# Nanobody mutations against a Bacteroidota SET domain-containing protein

Target, a SET domain-containing protein from Bacteroidota: MLSLPHLYVAPSDLGGRGVFTARSIPPETIIELAPVILLSAEDRVIIHETHLHDYYFQWDGNRAAIALGLGSIYNHANQANAAFKLDYEFKQIRFAAVCEISAGSEITVDYRLGAPDMKLWFTDES

Starting nanobody, numbered sequentially along the chain: QVQLQESGGGLVQPGGSLRLSCAASGTGANLDHAGWYRQAPGKERELVASIGLRSGTLYAESVEGRFTISRDNVKNTLYLQMNSLKPEDTAMYYCRDRRGNSWGQGTQVTVSS

Every structure and outcome described here was computed, and none was measured.

## Histidine 33 to asparagine, serine 55 to threonine

In the starting binder, His33 of CDR1 lay against target Asp54, while Ser55 of CDR2 touched target Tyr56 and hydrogen-bonded through its backbone to target Arg44. The modelled interface improved, and this mutant became the parent for further mutations. Thr55 kept serine's contacts, whereas Asn33 gained hydrogen bonds to target His53 and Asp54, a possible source of the benefit.

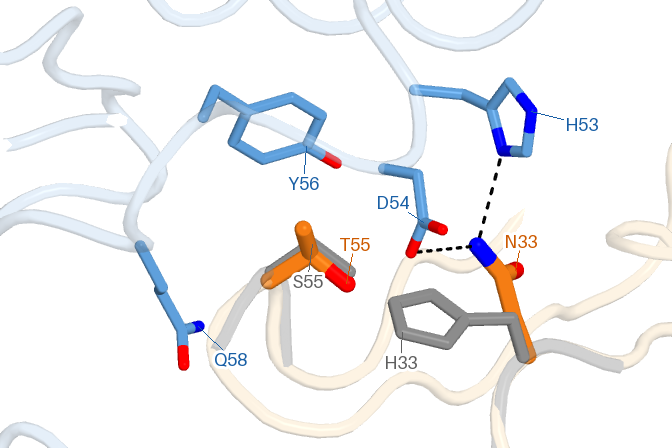
Histidine 33 to asparagine and serine 55 to threonine, with old side chains gray, new ones orange, and target His53, Asp54 and Tyr56 blue. The close-ups each come from a single predicted structure, whose polar contacts are dashed; the text goes by what most predictions agree on, which may be fewer bonds.

## Leucine 53 to phenylalanine, threonine 55 to alanine, arginine 98 to lysine, arginine 99 to leucine

Binder Leu53 rested on target His76 and Arg112, and Thr55 on target Tyr56. The CDR3 arginines 98 and 99 formed salt bridges with target Glu49 and Asp54, respectively. The mutant greatly underperformed in silico. It had no reliable pose, so no single mutation could be blamed.

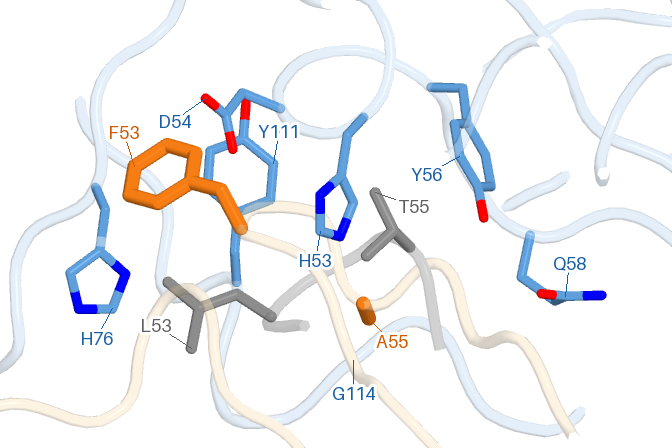
Leucine 53 to phenylalanine and threonine 55 to alanine, near target Tyr56, His76 and Tyr111.

## Asparagine 33 to histidine

This reversion removed the binder amide that bonded to target His53 and Asp54, leaving Thr55 in place. The modelled interaction got weaker. His33 merely leaned on target Asp54, which suggested that the smaller amide suited this polar patch better.

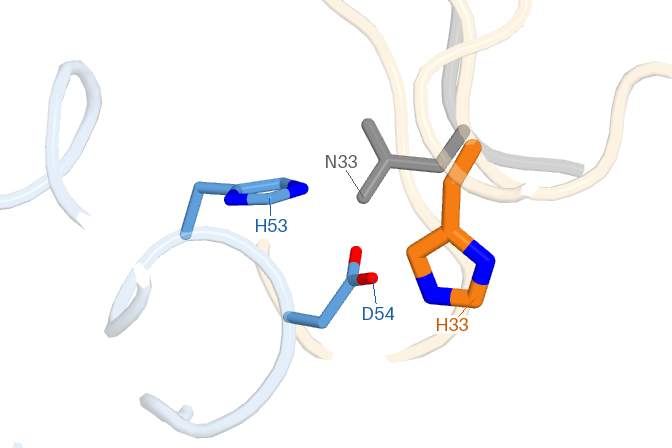
Asparagine 33 to histidine, beside target His53 and Asp54.

## Serine 50 to aspartate

Binder Ser50, in CDR2, touched and hydrogen-bonded to target His48. Aspartate was predicted to be damaging. It kept those contacts, but binder Asn33 lost its hydrogen bonds, and binder Arg98 traded its bond to the target His48 backbone for bonds to target His53 and Asp54. The added charge may have disturbed the surrounding polar network.

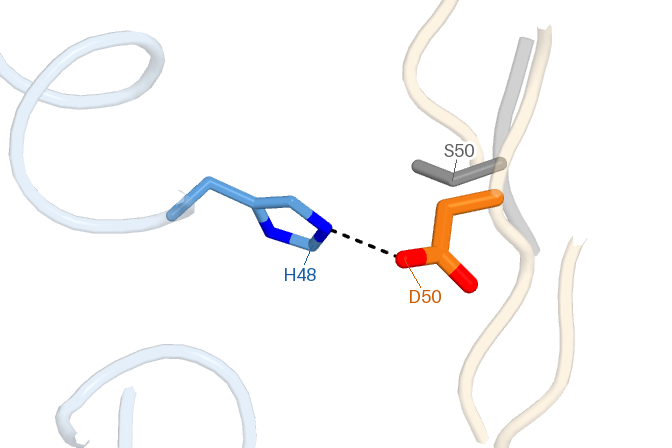
Serine 50 to aspartate, beside target His48.

## Glycine 56 to histidine

Gly56, in the binder's CDR2, only grazed target Arg44 and Gln58. With histidine, the modelled interface deteriorated sharply, and the binder could not be placed with confidence. The loop perhaps lacked room for a side chain, or needed a backbone shape that glycine adopts most easily.

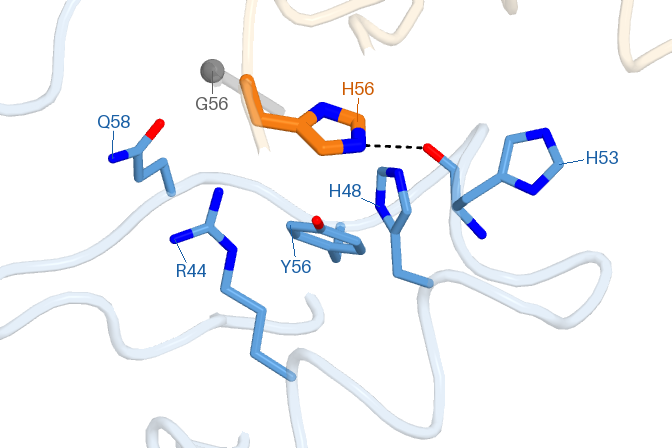
Glycine 56 to histidine, near target Arg44, Tyr56 and Gln58.

## Serine 50 to glutamine, glycine 56 to tyrosine, leucine 58 to tyrosine, arginine 98 to threonine

Binder Ser50, Leu58 and Arg98 all met target His48, with Leu58 also covering target Arg44 and Val45, while binder Gly56 made little contact. The combination was predicted to be severely damaging and gave no dependable pose. Losing the glycine might have sufficed, although the other mutations could have contributed.

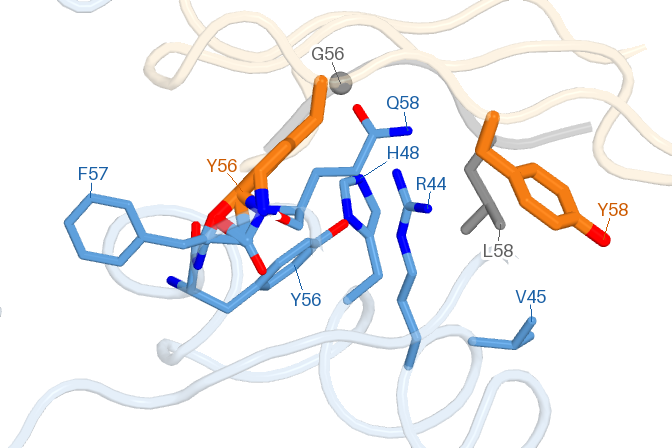
Glycine 56 to tyrosine and leucine 58 to tyrosine, near target Arg44, Val45 and His48.

## Arginine 99 to histidine

The parent's Arg99 paired with the negative charge of target Asp54. The histidine mutant underperformed in silico. His99 hardly reached the aspartate, and binder Asn33 lost its hydrogen bonds. Being shorter and mostly uncharged, histidine was probably a poor substitute in the salt bridge.

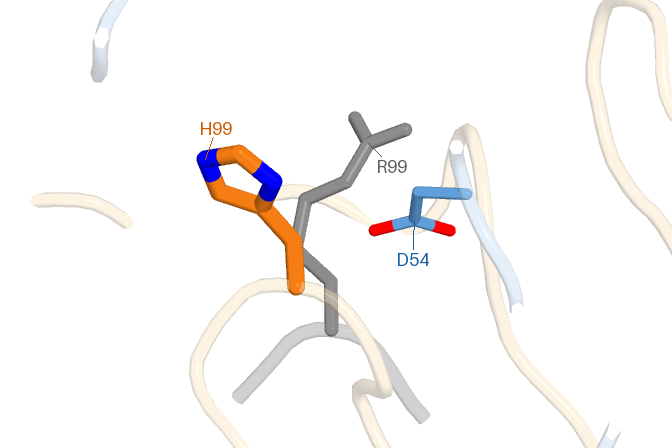
Arginine 99 to histidine, beside target Asp54.

## Arginine 54 to serine, glycine 56 to arginine

Unlike the lightly engaged Gly56, binder Arg54 in CDR2 nestled among target Tyr55, Phe57, Ser72 and Tyr111. It hydrogen-bonded to that last tyrosine and to the backbones of target Tyr55, Gln58 and Ser72. The modelled interaction got much weaker, with no trustworthy pose. Both emptying this aromatic site and replacing the glycine were plausible causes.

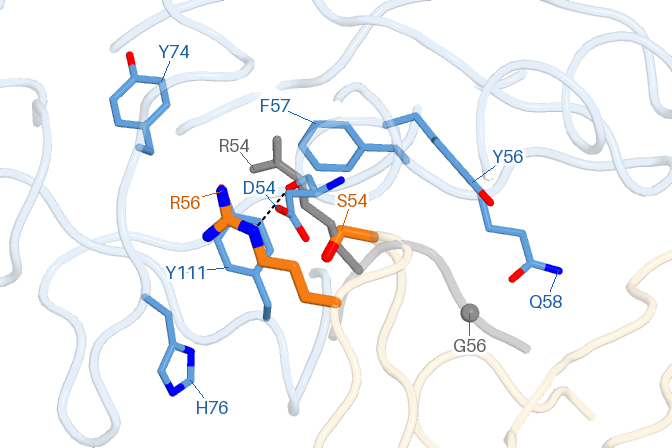
Arginine 54 to serine and glycine 56 to arginine, near target Phe57, Gln58 and Tyr111.

## Arginine 98 to proline

Binder Arg98 lay against target His48 and His53, bonded to the His48 backbone and formed a salt bridge with target Glu49. With proline, the modelled interface deteriorated. Of these partners only His53 remained, probably because the compact ring lacked arginine's reach and hydrogen-bond donors.

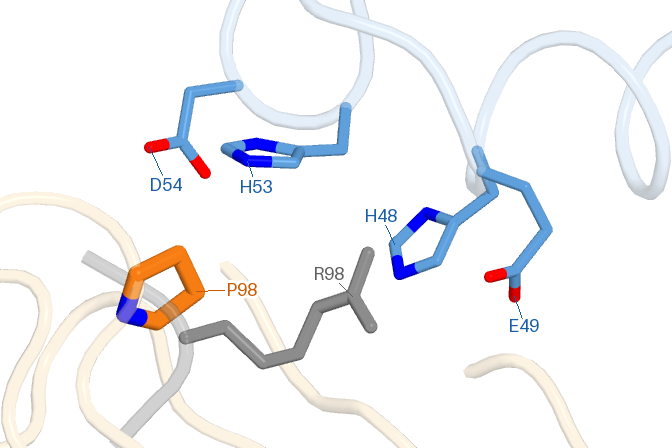
Arginine 98 to proline, near target His48, Glu49 and His53.

## Arginine 54 to glycine, threonine 55 to glutamine

In the parent, Arg54 filled the target's aromatic site and Thr55 contacted target Arg44 and Tyr56. This mutant underperformed by a wide margin in silico, and its placement was uncertain. Removing the long arginine side chain was a likely cause, but its effect was not isolated.

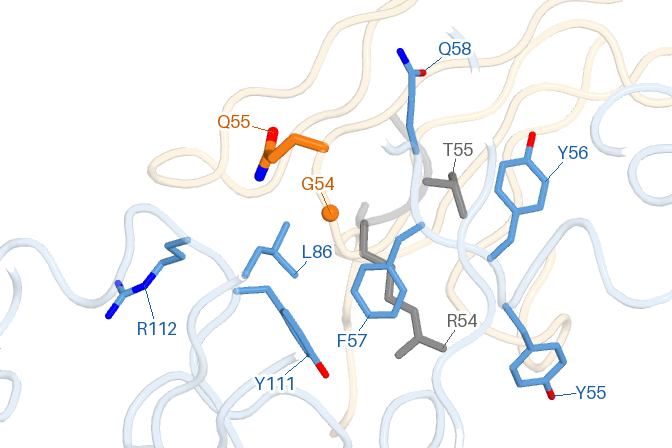
Arginine 54 to glycine and threonine 55 to glutamine, near target Tyr55, Tyr56, Phe57 and Tyr111.

## Arginine 98 to tyrosine

The parent's Arg98 engaged target His48, Glu49 and His53. Tyrosine was predicted to be advantageous and was carried forward. Tyr98 sat against both histidines and hydrogen-bonded to target His48. The salt bridges from binder positions 98 and 99 disappeared, as did the hydrogen bonds of binder Asn33, so a good aromatic fit may have outweighed those polar contacts.

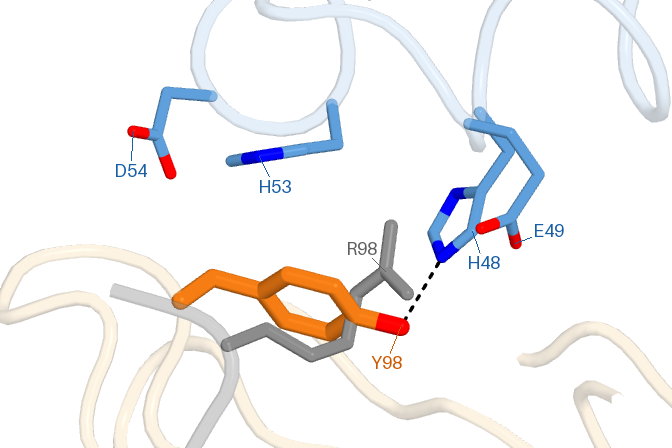
Arginine 98 to tyrosine, near target His48, Glu49 and His53.

## Arginine 54 to lysine

Binder Arg54 occupied the aromatic site, bonding to target Tyr111 and nearby backbone. Lysine was predicted to be tolerated, with essentially no change, and the parent kept arginine. Lys54 lost the Tyr111 hydrogen bond but preserved the aromatic contacts and backbone bonds, suggesting that either long, positive side chain could serve.

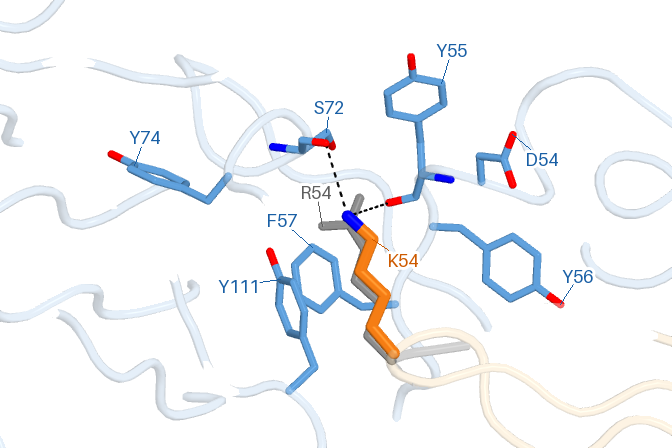
Arginine 54 to lysine, among target Tyr55, Phe57, Ser72 and Tyr111.

## Glycine 56 to serine

Binder Gly56 made only glancing contact with target Arg44, Gln58 and Pro116. Serine made the modelled interaction far weaker and left no reliable pose. That so small a side chain did harm pointed again to a backbone requirement or a very tight space.

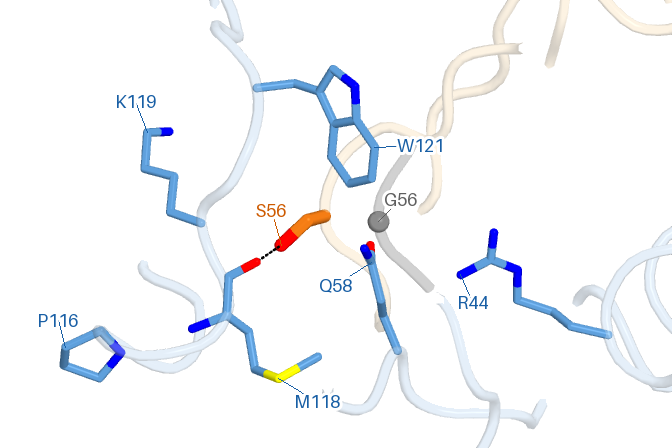
Glycine 56 to serine, near target Arg44, Gln58 and Pro116.

## Asparagine 30 to serine, arginine 54 to lysine, threonine 55 to serine, threonine 57 to valine

Binder Asn30, in CDR1, had no lasting target contact, and Arg54 held the aromatic site. The backbones of binder Thr55 and Thr57 bonded to target Arg44. This mutant outperformed the parent in silico and replaced it.

Ser55 gained a backbone-to-backbone hydrogen bond with target Tyr56, and binder Asn33 regained its bond to target Asp54. Lys54 stayed in the aromatic site, Val57 kept the bond to target Arg44, and Ser30 remained unengaged. Unbranched serine at 55 may have let the loop settle closer, but no mutation could be credited alone.

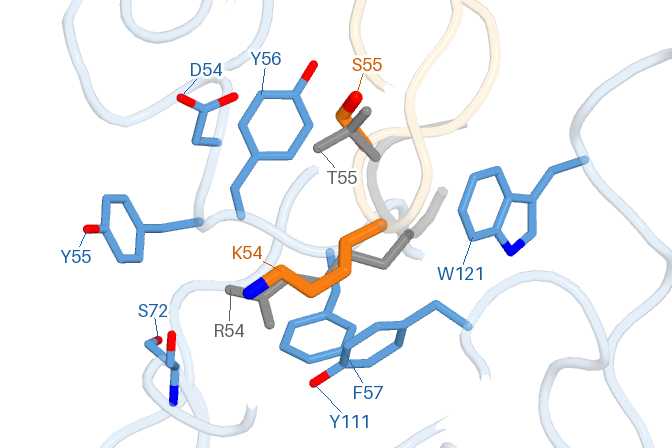
Arginine 54 to lysine and threonine 55 to serine, near target Tyr55, Tyr56, Phe57 and Tyr111.

## Isoleucine 51 to arginine, lysine 54 to leucine, serine 55 to tyrosine, leucine 58 to proline

In the parent's CDR2, Ile51 brushed target Phe122, Lys54 and Ser55 bonded to the target backbone, and Leu58 covered target Arg44 and His48. The modelled interface deteriorated badly, and no convincing pose emerged. Proline or the added bulk may have distorted the loop, though no contacts were available to show this.

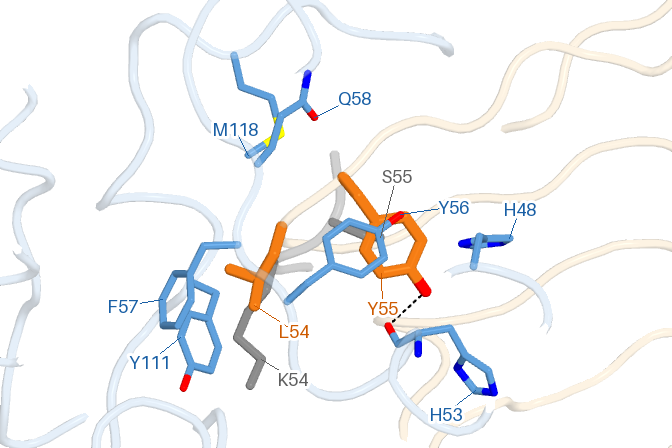
Lysine 54 to leucine and serine 55 to tyrosine, near target Tyr56, Phe57, Gln58 and Tyr111.

## Leucine 53 to glycine

Binder Leu53 pressed against target His76 and Arg112. Removing its side chain was predicted to be damaging. Gly53 only skimmed target Phe84 and Tyr111, and the salt bridge from binder Asp32 to target Arg112 vanished, along with the bond from binder Ser55 to target Tyr56. Leucine probably both filled space and steadied its neighbours.

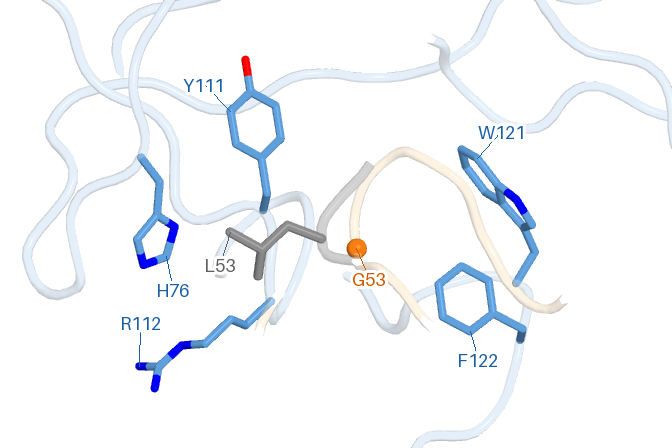
Leucine 53 to glycine, near target His76, Tyr111 and Arg112.

## Isoleucine 51 to leucine, lysine 54 to asparagine, arginine 96 to lysine, tyrosine 98 to lysine

Binder Ile51 made marginal contact with target Phe122, as did binder Arg96 with target Glu49 and His53. The parent's Lys54 and Tyr98 held the aromatic site and the histidine pair, respectively. In silico the mutant underperformed heavily, with no credible pose, possibly because both of those sites were disturbed at once.

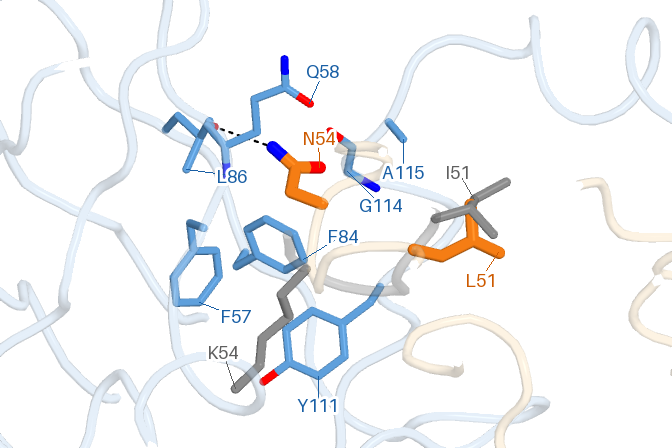
Isoleucine 51 to leucine and lysine 54 to asparagine, near target Phe57, Gln58 and Tyr111.

## Lysine 54 to isoleucine

Binder Lys54 ran alongside target Tyr55, Phe57 and Tyr111 and bonded to the backbone of target Ser72. The modelled interaction got weaker with isoleucine. Ile54 kept the aromatic contacts and the backbone bond to target Gln58, and also touched target Tyr56, but lost the Ser72 bond. The site apparently rewarded a charged, hydrogen-bonding tip as well as a hydrophobic stem.

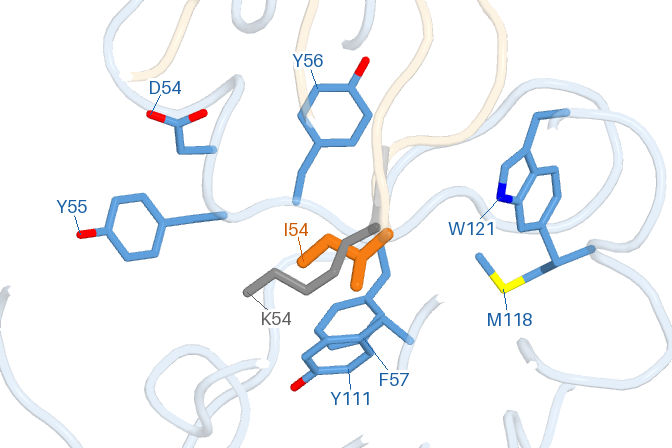
Lysine 54 to isoleucine, among target Tyr55, Tyr56, Phe57 and Tyr111.

## Asparagine 33 to tyrosine, leucine 53 to arginine, serine 55 to histidine, tyrosine 98 to serine

In the parent, Asn33 contacted target Asp54, Leu53 target His76 and Arg112, Ser55 target Arg44 and Tyr56, and Tyr98 target His48 and His53. Together the mutations were predicted to be highly damaging, and the pose was unresolved. Crowding, lost aromatic contact and repulsion from target Arg112 were all possible reasons.

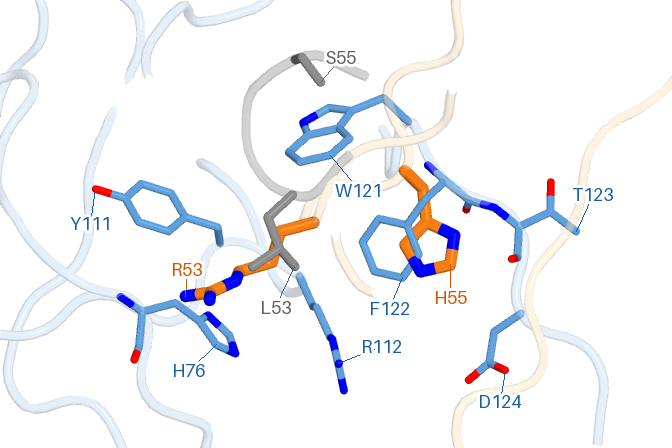
Leucine 53 to arginine and serine 55 to histidine, overlaid on the parent's pose near target His76, Tyr111 and Arg112.

## The final design

The best design combined asparagine 30 to serine, histidine 33 to asparagine, arginine 54 to lysine, threonine 57 to valine and arginine 98 to tyrosine, with position 55 back at serine. It far outperformed the starting nanobody in silico, and its interface was predicted with confidence.

Final sequence: QVQLQESGGGLVQPGGSLRLSCAASGTGASLDNAGWYRQAPGKERELVASIGLKSGVLYAESVEGRFTISRDNVKNTLYLQMNSLKPEDTAMYYCRDYRGNSWGQGTQVTVSS

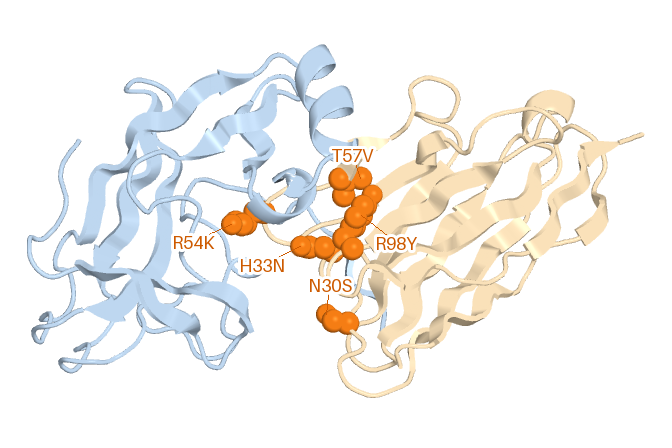
The final complex, with the target pale blue, the binder pale orange and side chains that differ from the start as orange spheres.

## What the predictions favored

The predictions favored a binder centered on CDR2. Position 54 suited lysine or arginine, long enough to lie among target Tyr55, Phe57 and Tyr111 and bond to the target Ser72 backbone. Around it, binder Leu53 covered target His76 and Arg112, a small residue at 55 met target Tyr56, and the backbones at 55 and 57 held target Arg44. Binder Ser50 and Leu58 both met target His48.

Outside CDR2, the models preferred tyrosine at 98 against target His48 and His53, and asparagine at 33 beside target Asp54. Binder Arg19, Asp32 and Tyr37 made polar contacts with target Glu125, Arg112 and Glu49, respectively, but were never varied.

Above all, the predictions favored keeping binder Gly56, despite its slight contact. They also argued against aspartate at 50, glycine at 53, isoleucine at 54, proline at 98 and, at least while Arg99 held a salt bridge, histidine at 99.